Redesigning a minibinder against a DUF402 protein

The target is a DUF402 domain-containing protein from Actinomycetes.

Target sequence: MPGRRAPGAAVVAHAPKREIFDVAARANTDPKGFVRPVDVFRETAHGLYMAREADHPRFSYVESWLLPALDLRITDFHFTPGNEKEQEFYVDIMTIERPAGGSGPWRTRDLYLDVICRTGAFTEVLDGDELALAIAEGFLDPDTGGRAMETAFAVSTGIAAHGHSLPEWLRSEGLSLEWLRR

Starting binder: MRFLDWLFGSGLSPEEELEQRLRSMETMFAIGRFRGMSAEEVEAEYLVFMGDRPLAPEERARMRRLTEEQRRR

Structure prediction before any mutation:
């Protein structure tokens, strides 16, 4: 089953992972703290689009949208040959802080839950055990964890109700996203 | 491992990861200077990404140098 945790993997509690998206500096600081140059940022009324190269053996390019109104990041990973995954999109549930002055950095906090989907096939919510452990160990307050769960349920239900199509669900929410490097 | 760990697992040796962390630290301080951040603010930002992991001696030495350079500007 795509997206399911492999048997035997240990879950270790950790603080919410963070990223920085610095439009003026054309840089993305990834969750490991590595600063990556960015090819394209586009700020729109919906949020922030990013496109950049990846120096990773399993994917060569990444495009994403931060959607603050939905508390989501949607990512299209460009996998290298032989590393393809079944999902079309990867959806992160997160807190997204817009810059105060307009041109400053965007800051995100990953709230553990992810949703993967493929049109006509499936929608799955991932990492509920990671969220539960983070709350139990005090890395995340229960109210924030509860809101993350509600967001994931709404996203998952919405996508499934639209033929497991993320674009169709987004359209029902009034959003049509452009992907510039596809 | 988890999908995000699979995705962000670099395949780098420990020495290669350290080199990339040092380069990223240099870039964070450069960005901080252009944005008018204090040396302390940039240091705090770097440490957020390190979490509970102790800094390597090379990281500590580099951070001290970058902090001193920024304070002298």
């Amino acid at each position: 089953m795509p997206g399911r945790r492999a048997p035997g993997a240990a879950v270790v509690a950790h603080a919410p992972k963070r990223e920085i998206f610095d439009v003026a500096a054309r840089a993305n600081t990834d969750p490991k703290g590595f600063v990556r140059p960015v090819d394209v940022f586009r700020e729109t009324a919906h949020g922030l689009y990013m496109a950049r190269e990846a120096d990773h053996p399993r994917f060569s390019y990444v495009e994403s949208w931060l959607l603050p109104a939905l508390d989501l990041r949607i990512t299209d990973f460009h996998f290298t040959p032989g590393n393809e995954k079944e999902q079309e999109f990867y959806v992160d549930i997160m807190t997204i802080e817009r810059p105060a002055g307009g041109s400053g950095p965007w800051r995100t906090r990953d709230l553990y839950l992810d949703v993967i989907c493929r049109t006509g096939a499936f929608t799955e919510v991932l990492d509920g055990d990671e969220l539960a452990l983070a709350i139990a160990e005090g890395f995340l307050d229960p109210d924030t964890g509860g809101r993350a769960m509600e967001t994931a349920f709404a996203v998952s239900t919405g996508i499934a109700a639209h033929g497991h199509s993320l674009p169709e669900w987004l359209r029902s929410e009034g959003l049509s996203l452009e992907w510039l490097r596809r | 491992m988890r999908f995000l760990d699979w995705l962000f697992g670099s395949g780098l040796s420990p020495e290669e990861e350290l080199e990339q962390r040092l380069r990223s630290m240099e870039t964070m301080f450069a960005i901080g200077r252009f944005r008018g951040m204090s040396a302390e603010e940039v240091e705090a930002e770097y440490l957020v990404f390190m979490g509970d992991r102790p800094l390597a001696p090379e990281e500590r030495a580099r951070m001290r140098r970058l902090t001193e350079e920024q304070r002298r500007r």

Every structure here is computed, and the effect of each swap is inferred from those predictions rather than measured.

Step 1 swaps Trp6Lys in the binder's first helix, and the change is predicted to be beneficial. The tryptophan lies against target Arg58, Phe79 and Lys85 and makes a backbone hydrogen bond to Arg58. The lysine has no lasting contact with the target, and binder Phe3 also lets go of Lys85. Since contacts only disappear, they do not explain the gain. This variant becomes the parent sequence, the design on which further swaps are made.

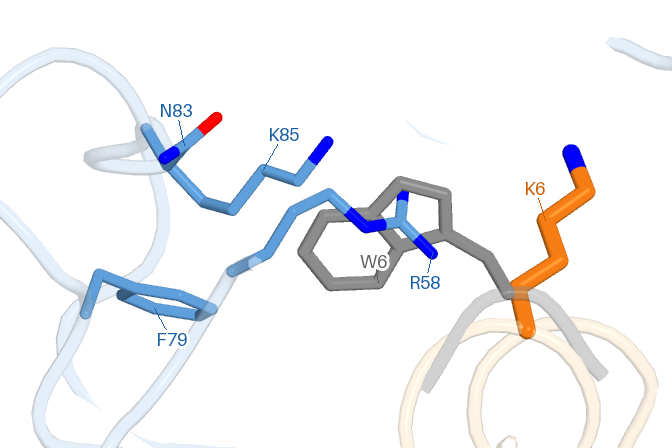
Trp6Lys beside target Arg58, Phe79 and Lys85, with the old side chain in gray, the new one in orange and target residues in blue. The close-ups each come from a single predicted structure, whose polar contacts are dashed; some don't hold up in repeat predictions, and the text doesn't count them.

Step 2 combines Phe3Asn, Leu7Met and Ser10Thr, with a neutral result in the prediction. At binder position 3, asparagine keeps the contact with target Tyr90 but loses Phe77. In the following loop, Met7 reaches Phe77, while the leucine's backbone hydrogen bond to target His56 is lost. Position 10 only grazes the target either way. One greasy side chain may be covering for another at Phe77. The parent sequence is kept.

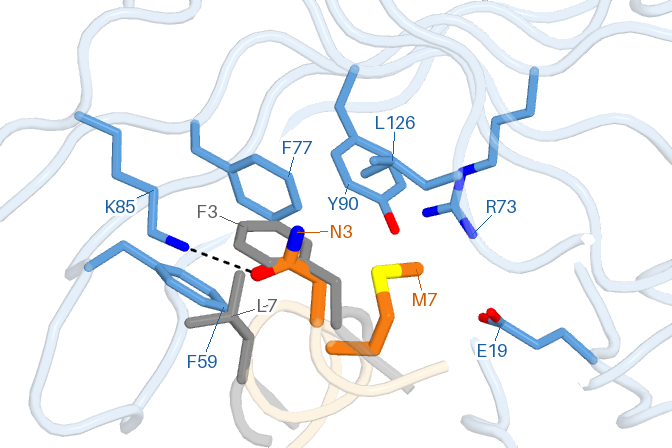
Leu7Met and Phe3Asn near target Phe59, Phe77 and Tyr90, with the old binder overlaid on the new pose.

Step 3 pairs Leu7Glu with Arg35Gln and scores far below the parent sequence. The variant cannot be placed reliably on the target, so only the old contacts can guide us. Binder Leu7 hydrogen bonds through its backbone to target His56. Binder Arg35, in the second helix, forms a salt bridge with target Asp22 and meets Ser103 and Gly104. A negative charge near the target's aromatic residues could be costly, as could losing the salt bridge, but the two cannot be separated. Both swaps are dropped.

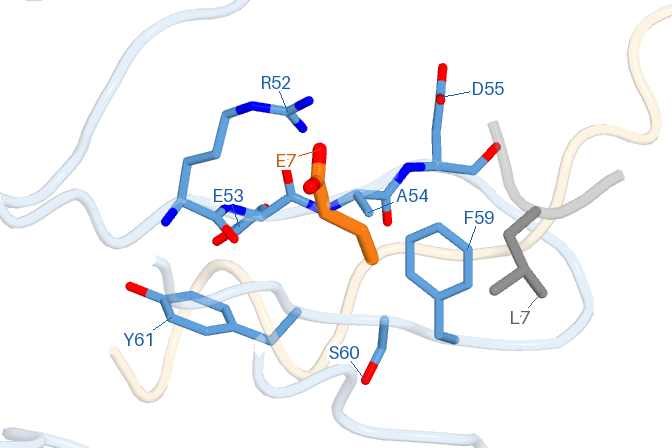
Leu7Glu near target Glu53, Asp55 and Phe59, with the variant overlaid on the parent's pose.

In step 4, Arg35His alone comes out ahead in the prediction. The histidine gives up the arginine's salt bridge and its contacts with target Ser103 and Gly104. Instead it rests against target Asp22 and hydrogen bonds to it. A compact polar ring seems to serve this acid well, so a long, charged side chain is apparently not required. His35 joins the parent sequence.

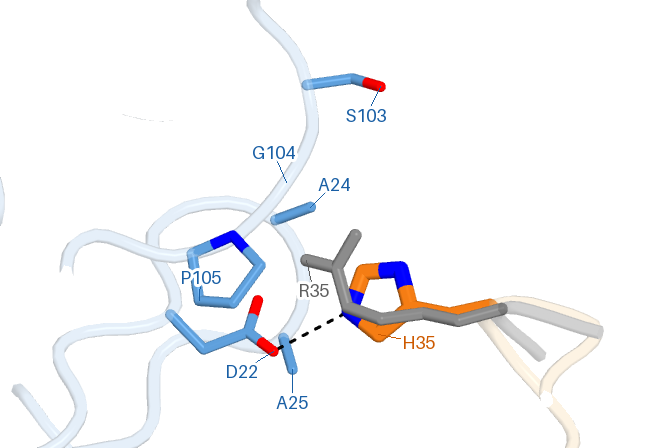
Arg35His with target Asp22, Ser103 and Gly104.

Step 5 returns to Phe3Asn and Leu7Met, and the pair is predicted to be deleterious. In the current parent, binder Phe3 covers target Phe77, Phe79, Lys85, Gln87 and Tyr90, while Leu7 nestles among His56, Arg58, Phe59, Phe77 and Phe79. After the swaps the binder shifts: Asn3 hydrogen bonds to target Glu130, and Met7 finds no stable partner. New contacts, including a salt bridge from binder Lys6 to target Asp114, seem not to repay the uncovering of the aromatic patch. Step 2 had a different parent and also included Ser10Thr, a reminder that a swap's effect can depend on its background. Neither swap is kept.

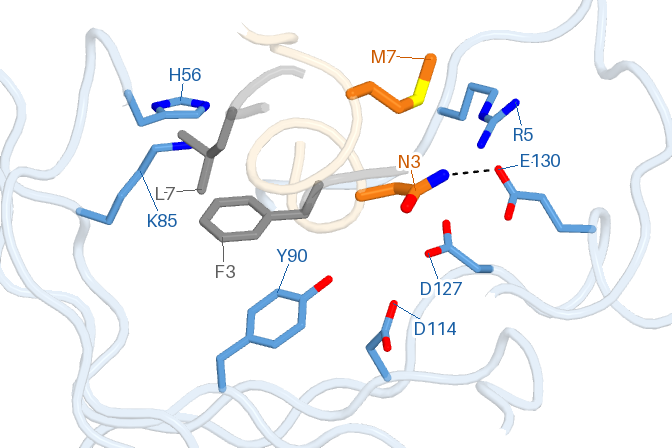
Phe3Asn and Leu7Met with target His56, Lys85, Tyr90 and Glu130.

Step 6 makes Arg2Gln and Ser10Phe, which together are expected to hurt. Binder Arg2 forms salt bridges with target Asp127, Asp129 and Glu130, whereas the uncharged glutamine holds on to nothing. Binder Met1 also loses target Asp110, Tyr112 and Asp114. Phe10 settles against target His56 and Pro57, which the serine only brushes. The release of the binder's N-terminus may outweigh that added packing, although either swap could be responsible. The parent sequence stands.

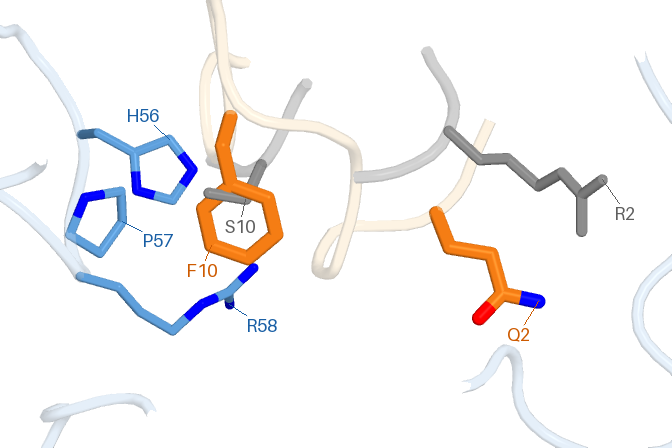
Arg2Gln and Ser10Phe, with target His56, Pro57 and Arg58 drawn and the old binder overlaid on the new pose.

Step 7 introduces Gln20Trp and Phe49Ile, and the variant scores above the parent sequence. In the binder's second helix, Gln20 touches only target Phe34, but the broad tryptophan ring extends to Arg36 and Asp55 as well. In the third helix, Ile49 retains the phenylalanine's contacts with target Arg18, Glu19, Ile20 and Thr29, losing Gly33. Binder Ser24 gains a hydrogen bond to the Gly33 backbone, and binder Leu12 and Val48 pick up target Phe34 and Arg18, while the N-terminus sheds some hydrogen bonds. Closer packing along the two helices is a plausible cause, with neither swap tested alone. Both are carried forward.

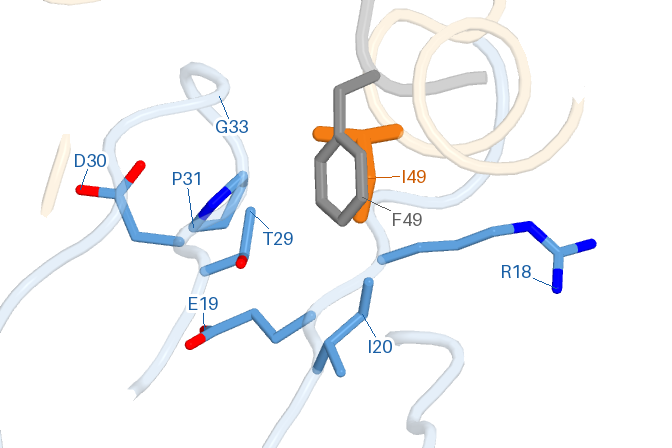
Phe49Ile against target Arg18, Glu19, Ile20 and Thr29.

Step 8 tries Ile49Leu, which comes out behind in the prediction. Leucine still reaches target Arg18 and Thr29 but loses Glu19 and Ile20. Elsewhere, binder Leu12 leaves target Phe34 and Trp20 leaves Asp55, although binder Arg21 gains Lys32. Leucine and isoleucine contain the same atoms, so the difference probably lies in shape: isoleucine branches closer to the backbone and appears to fit this strand surface better. Ile49 stays.

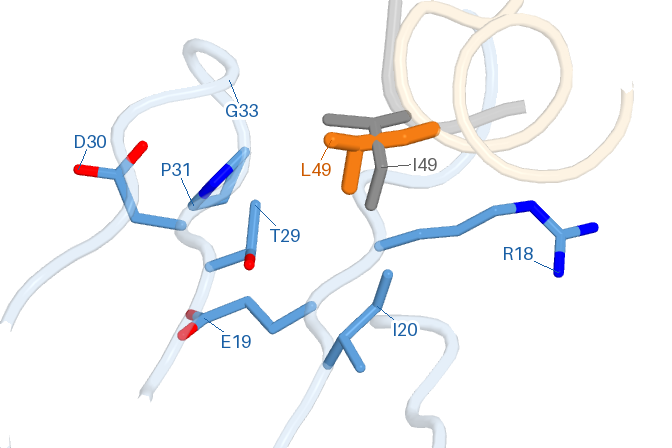
Ile49Leu against target Arg18, Glu19, Ile20 and Thr29.

Step 9 brings together Leu4Ile, Glu17Leu and Ser24Asn, and is predicted to be strongly deleterious. No dependable binding pose emerges. In the parent, binder Leu4 sits on target Phe59 and Phe77, and binder Glu17 on Phe34. Binder Ser24 lies close against target Phe34 and Val35 and hydrogen bonds to the backbone of Gly33 and Val35. Such a snug site may have no room for asparagine, but the other two swaps also alter contact residues. All three are discarded.

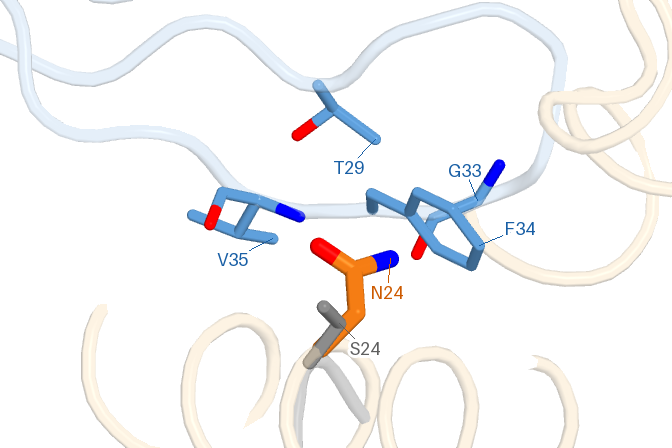
Ser24Asn near target Gly33, Phe34 and Val35, with the variant overlaid on the parent's pose.

In step 10, Arg2Tyr and Gly51Val score about level with the parent sequence. By now binder Arg2 has a salt bridge only with target Glu130, and the tyrosine replaces it with no persistent contact. Loop position 51 just skims target Ala15 as either glycine or valine. Binder Ile49 gains target Pro31, while binder Asp52 and Arg53 lose Phe139 and Pro31, respectively. These changes may be minor or may cancel. The parent sequence is unchanged.

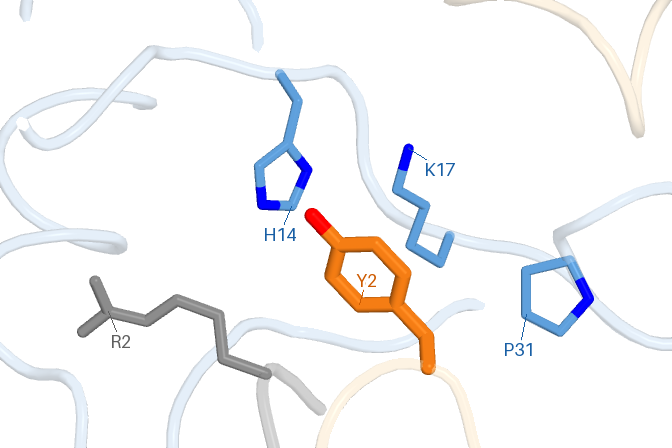
Arg2Tyr near target His14, Lys17 and Pro31, with the old binder overlaid on the new pose.

Step 11 tests Arg2Lys by itself, and it is predicted to be neutral. Lysine preserves the positive charge but not the salt bridge, making only glancing contact with target Glu130 and nearby residues. Binder Phe3 also slips off target Lys85. With step 10, this suggests that the salt bridge contributes little in this parent. Arg2 is retained.

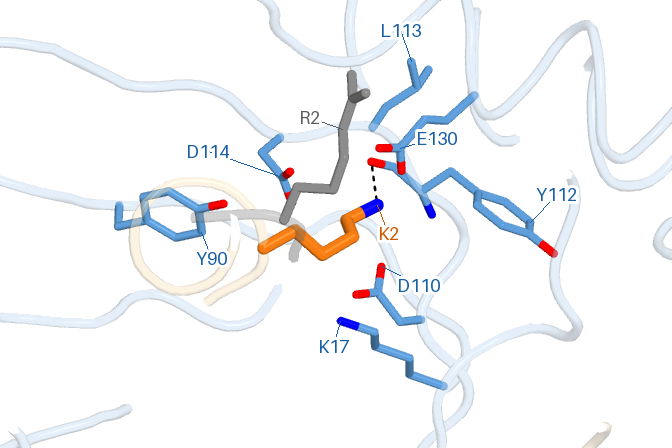
Arg2Lys near target Tyr90, Asp110, Asp114 and Glu130.

Step 12 makes the single swap Phe8Lys, which falls far behind in the prediction and leaves the binder without a well-defined pose. Binder Phe8, in the loop after the first helix, scarcely meets target His56, so its contacts do not explain the size of the loss. The ring may help organize the binder's own loop, or a positive charge may be unwelcome near this part of the target. The swap is dropped.

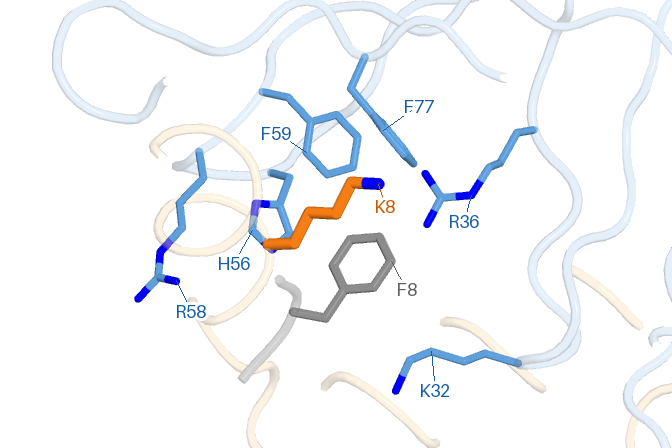
Phe8Lys near target Lys32, Arg36, His56 and Arg58, with the variant overlaid on the parent's pose.

Step 13 changes that loop with Leu7Trp, Phe8Tyr and Gly11Lys, a combination expected to help. The three old residues have at most faint contact with the target. In the new, shifted pose, binder Trp7 lies among target Phe59, Phe77, Phe79, Lys85 and Tyr90 and hydrogen bonds to Tyr90. Binder Tyr8 rests on target Lys17, Glu19, Asp30, Pro31 and Lys32, with a hydrogen bond to Glu19. Binder Lys11 runs along target Asp55, His56 and Pro57. Tryptophan and tyrosine each offer a flat ring and a hydrogen-bonding group, which suits surfaces of mixed polarity. The gain probably reflects the whole loop engaging, and all three swaps enter the parent sequence.

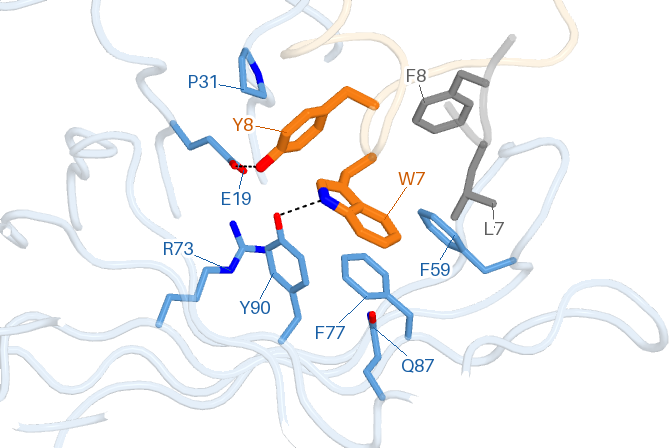
Leu7Trp and Phe8Tyr among target Glu19, Pro31, Phe59, Phe77 and Tyr90, with the old binder overlaid on the new pose.

Step 14 follows with Trp7Met and Lys11Arg, and the prediction shows little change. Binder Met7 keeps target Phe77 and Tyr90 and adds Arg73, but loses Phe59, Phe79, Lys85 and the hydrogen bond. Binder Arg11 trades packing on target Asp55 and His56 for a hydrogen bond to the Pro57 backbone. A flexible hydrophobic side chain may be enough at position 7, unless the arginine is making up for a loss. The parent keeps Trp7 and Lys11.

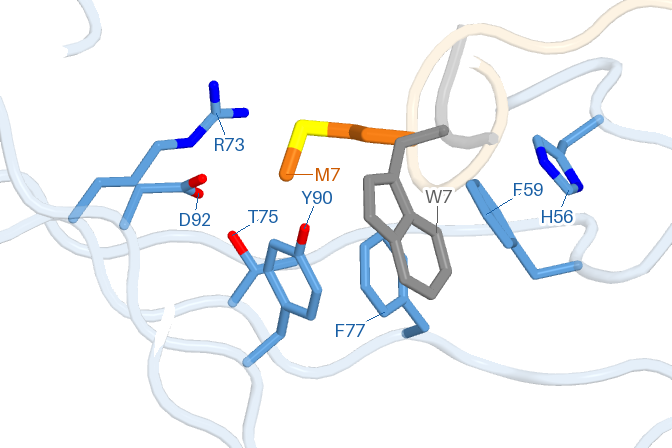
Trp7Met near target Phe59, Arg73, Phe77 and Tyr90.

Step 15, Arg2His with Arg21His, scores below the parent sequence. Binder position 2 is free of the target before and after. Binder Arg21 stretches across target Lys32, Gly33 and Phe34, whereas the shorter histidine packs only against Phe34 and hydrogen bonds to the Lys32 backbone. Binder Ser24 loses its hydrogen bond to target Gly33, Trp20 loses Arg36 and Lys11 loses His56, although Leu12 regains Phe34. This loosening makes position 21 the likelier cause, without proving it. Neither swap is adopted.

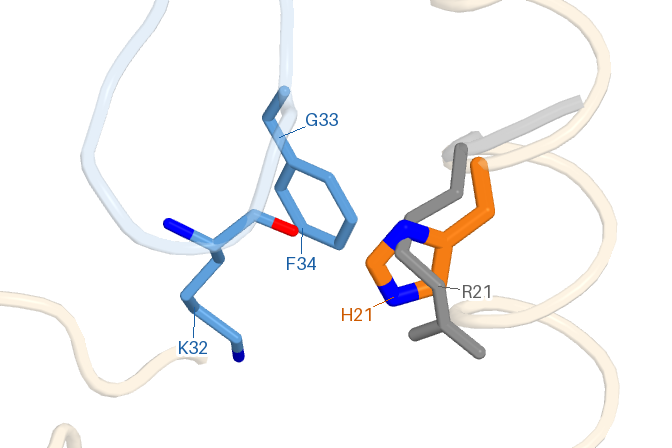
Arg21His against target Lys32, Gly33 and Phe34.

Step 16 combines Tyr8Phe, Glu17Lys and Glu45Thr and is expected to hurt badly, with no trustworthy pose for the complex. Each swap removes a polar interaction. Phenylalanine lacks the hydroxyl that lets binder Tyr8 bond to target Glu19. Binder Glu17 has a salt bridge with target Lys32, which lysine would turn into a meeting of like charges. Binder Glu45 rests on target Ile20 and pairs with Arg107, a bridge that threonine cannot make. Their individual shares are unknown, and the parent sequence is retained.

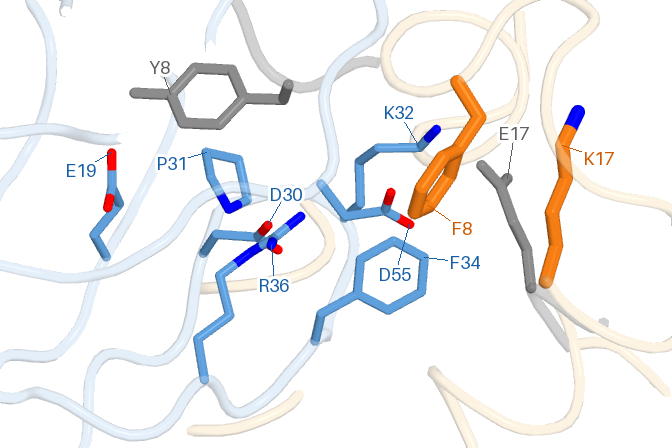
Tyr8Phe and Glu17Lys near target Glu19, Pro31, Lys32 and Phe34, with the variant overlaid on the parent's pose.

Step 17 makes Lys6Gln and Met37Gly, and the variant scores far below the parent sequence, again without a reliable pose. Binder Lys6 hydrogen bonds to target His56 and Arg58 through its backbone, which glutamine could also do, and binder Met37 only brushes target Arg107. The contacts therefore offer little explanation. Glycine might loosen the loop between the binder's second and third helices, or the lysine's charge might matter. Both swaps are dropped.

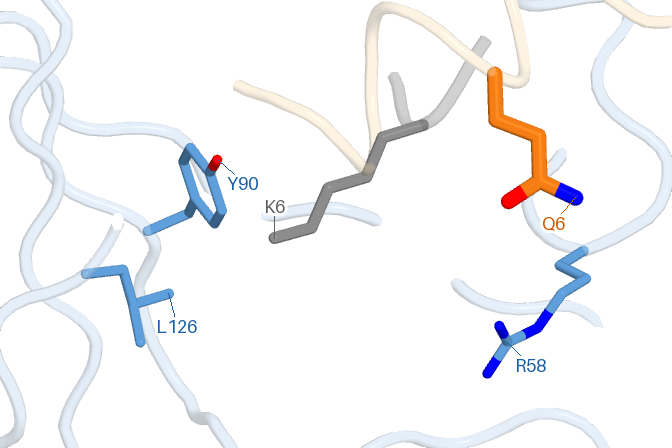
Lys6Gln near target Arg58, Tyr90 and Leu126.

The best design overall is the one from step 13, carrying Trp6Lys, Leu7Trp, Phe8Tyr, Gly11Lys, Gln20Trp, Arg35His and Phe49Ile. It scores far above the starting binder, and its interface is predicted with confidence.

Final binder: MRFLDKWYGSKLSPEEELEWRLRSMETMFAIGRFHGMSAEEVEAEYLVIMGDRPLAPEERARMRRLTEEQRRR

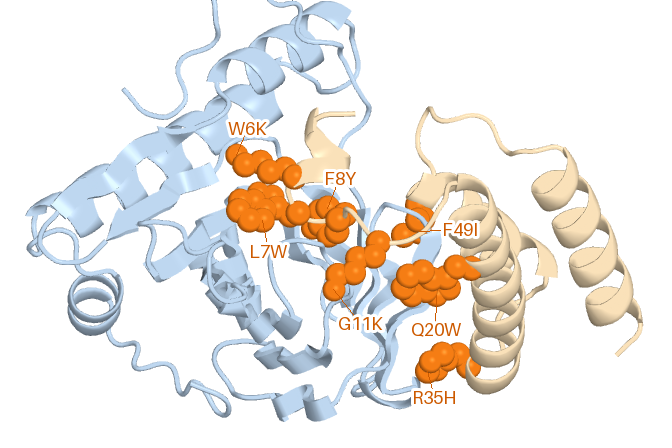
The whole final complex, with the target in pale blue, the binder in pale orange and the side chains that differ from the start as orange spheres.

The predictions favor a binder whose first loop engages the target along with its helices. In that loop, they favor tryptophan, or possibly methionine, at position 7 on the aromatic patch around target Phe77 and Tyr90. Position 8 suits an aromatic ring, with tyrosine able to bond to target Glu19, and position 11 a long basic side chain beside target Pro57. Just before the loop, lysine is preferred to tryptophan at position 6.

Along the second helix, the favored design covers target Lys32 to Arg36 with an acidic Glu17, a broad Trp20, a long Arg21 and a small, hydrogen-bonding Ser24, while His35 meets target Asp22. On the third helix, Glu45 pairs with target Arg107, and Ile49 fits the surface formed by target Arg18 to Ile20 and Thr29. Many of these preferences rest on grouped swaps, and only those at positions 6, 8, 35 and 49 have support from single ones. Binder position 2 appears fairly tolerant in the later designs.

The clearest things to avoid, by these predictions, are lysine at binder position 8 and leucine at 49. Grouped swaps also counsel caution over an acid at position 7, a charge reversal at 17, a shorter side chain at 21, a larger one at 24, glycine at 37 and loss of the acid at 45.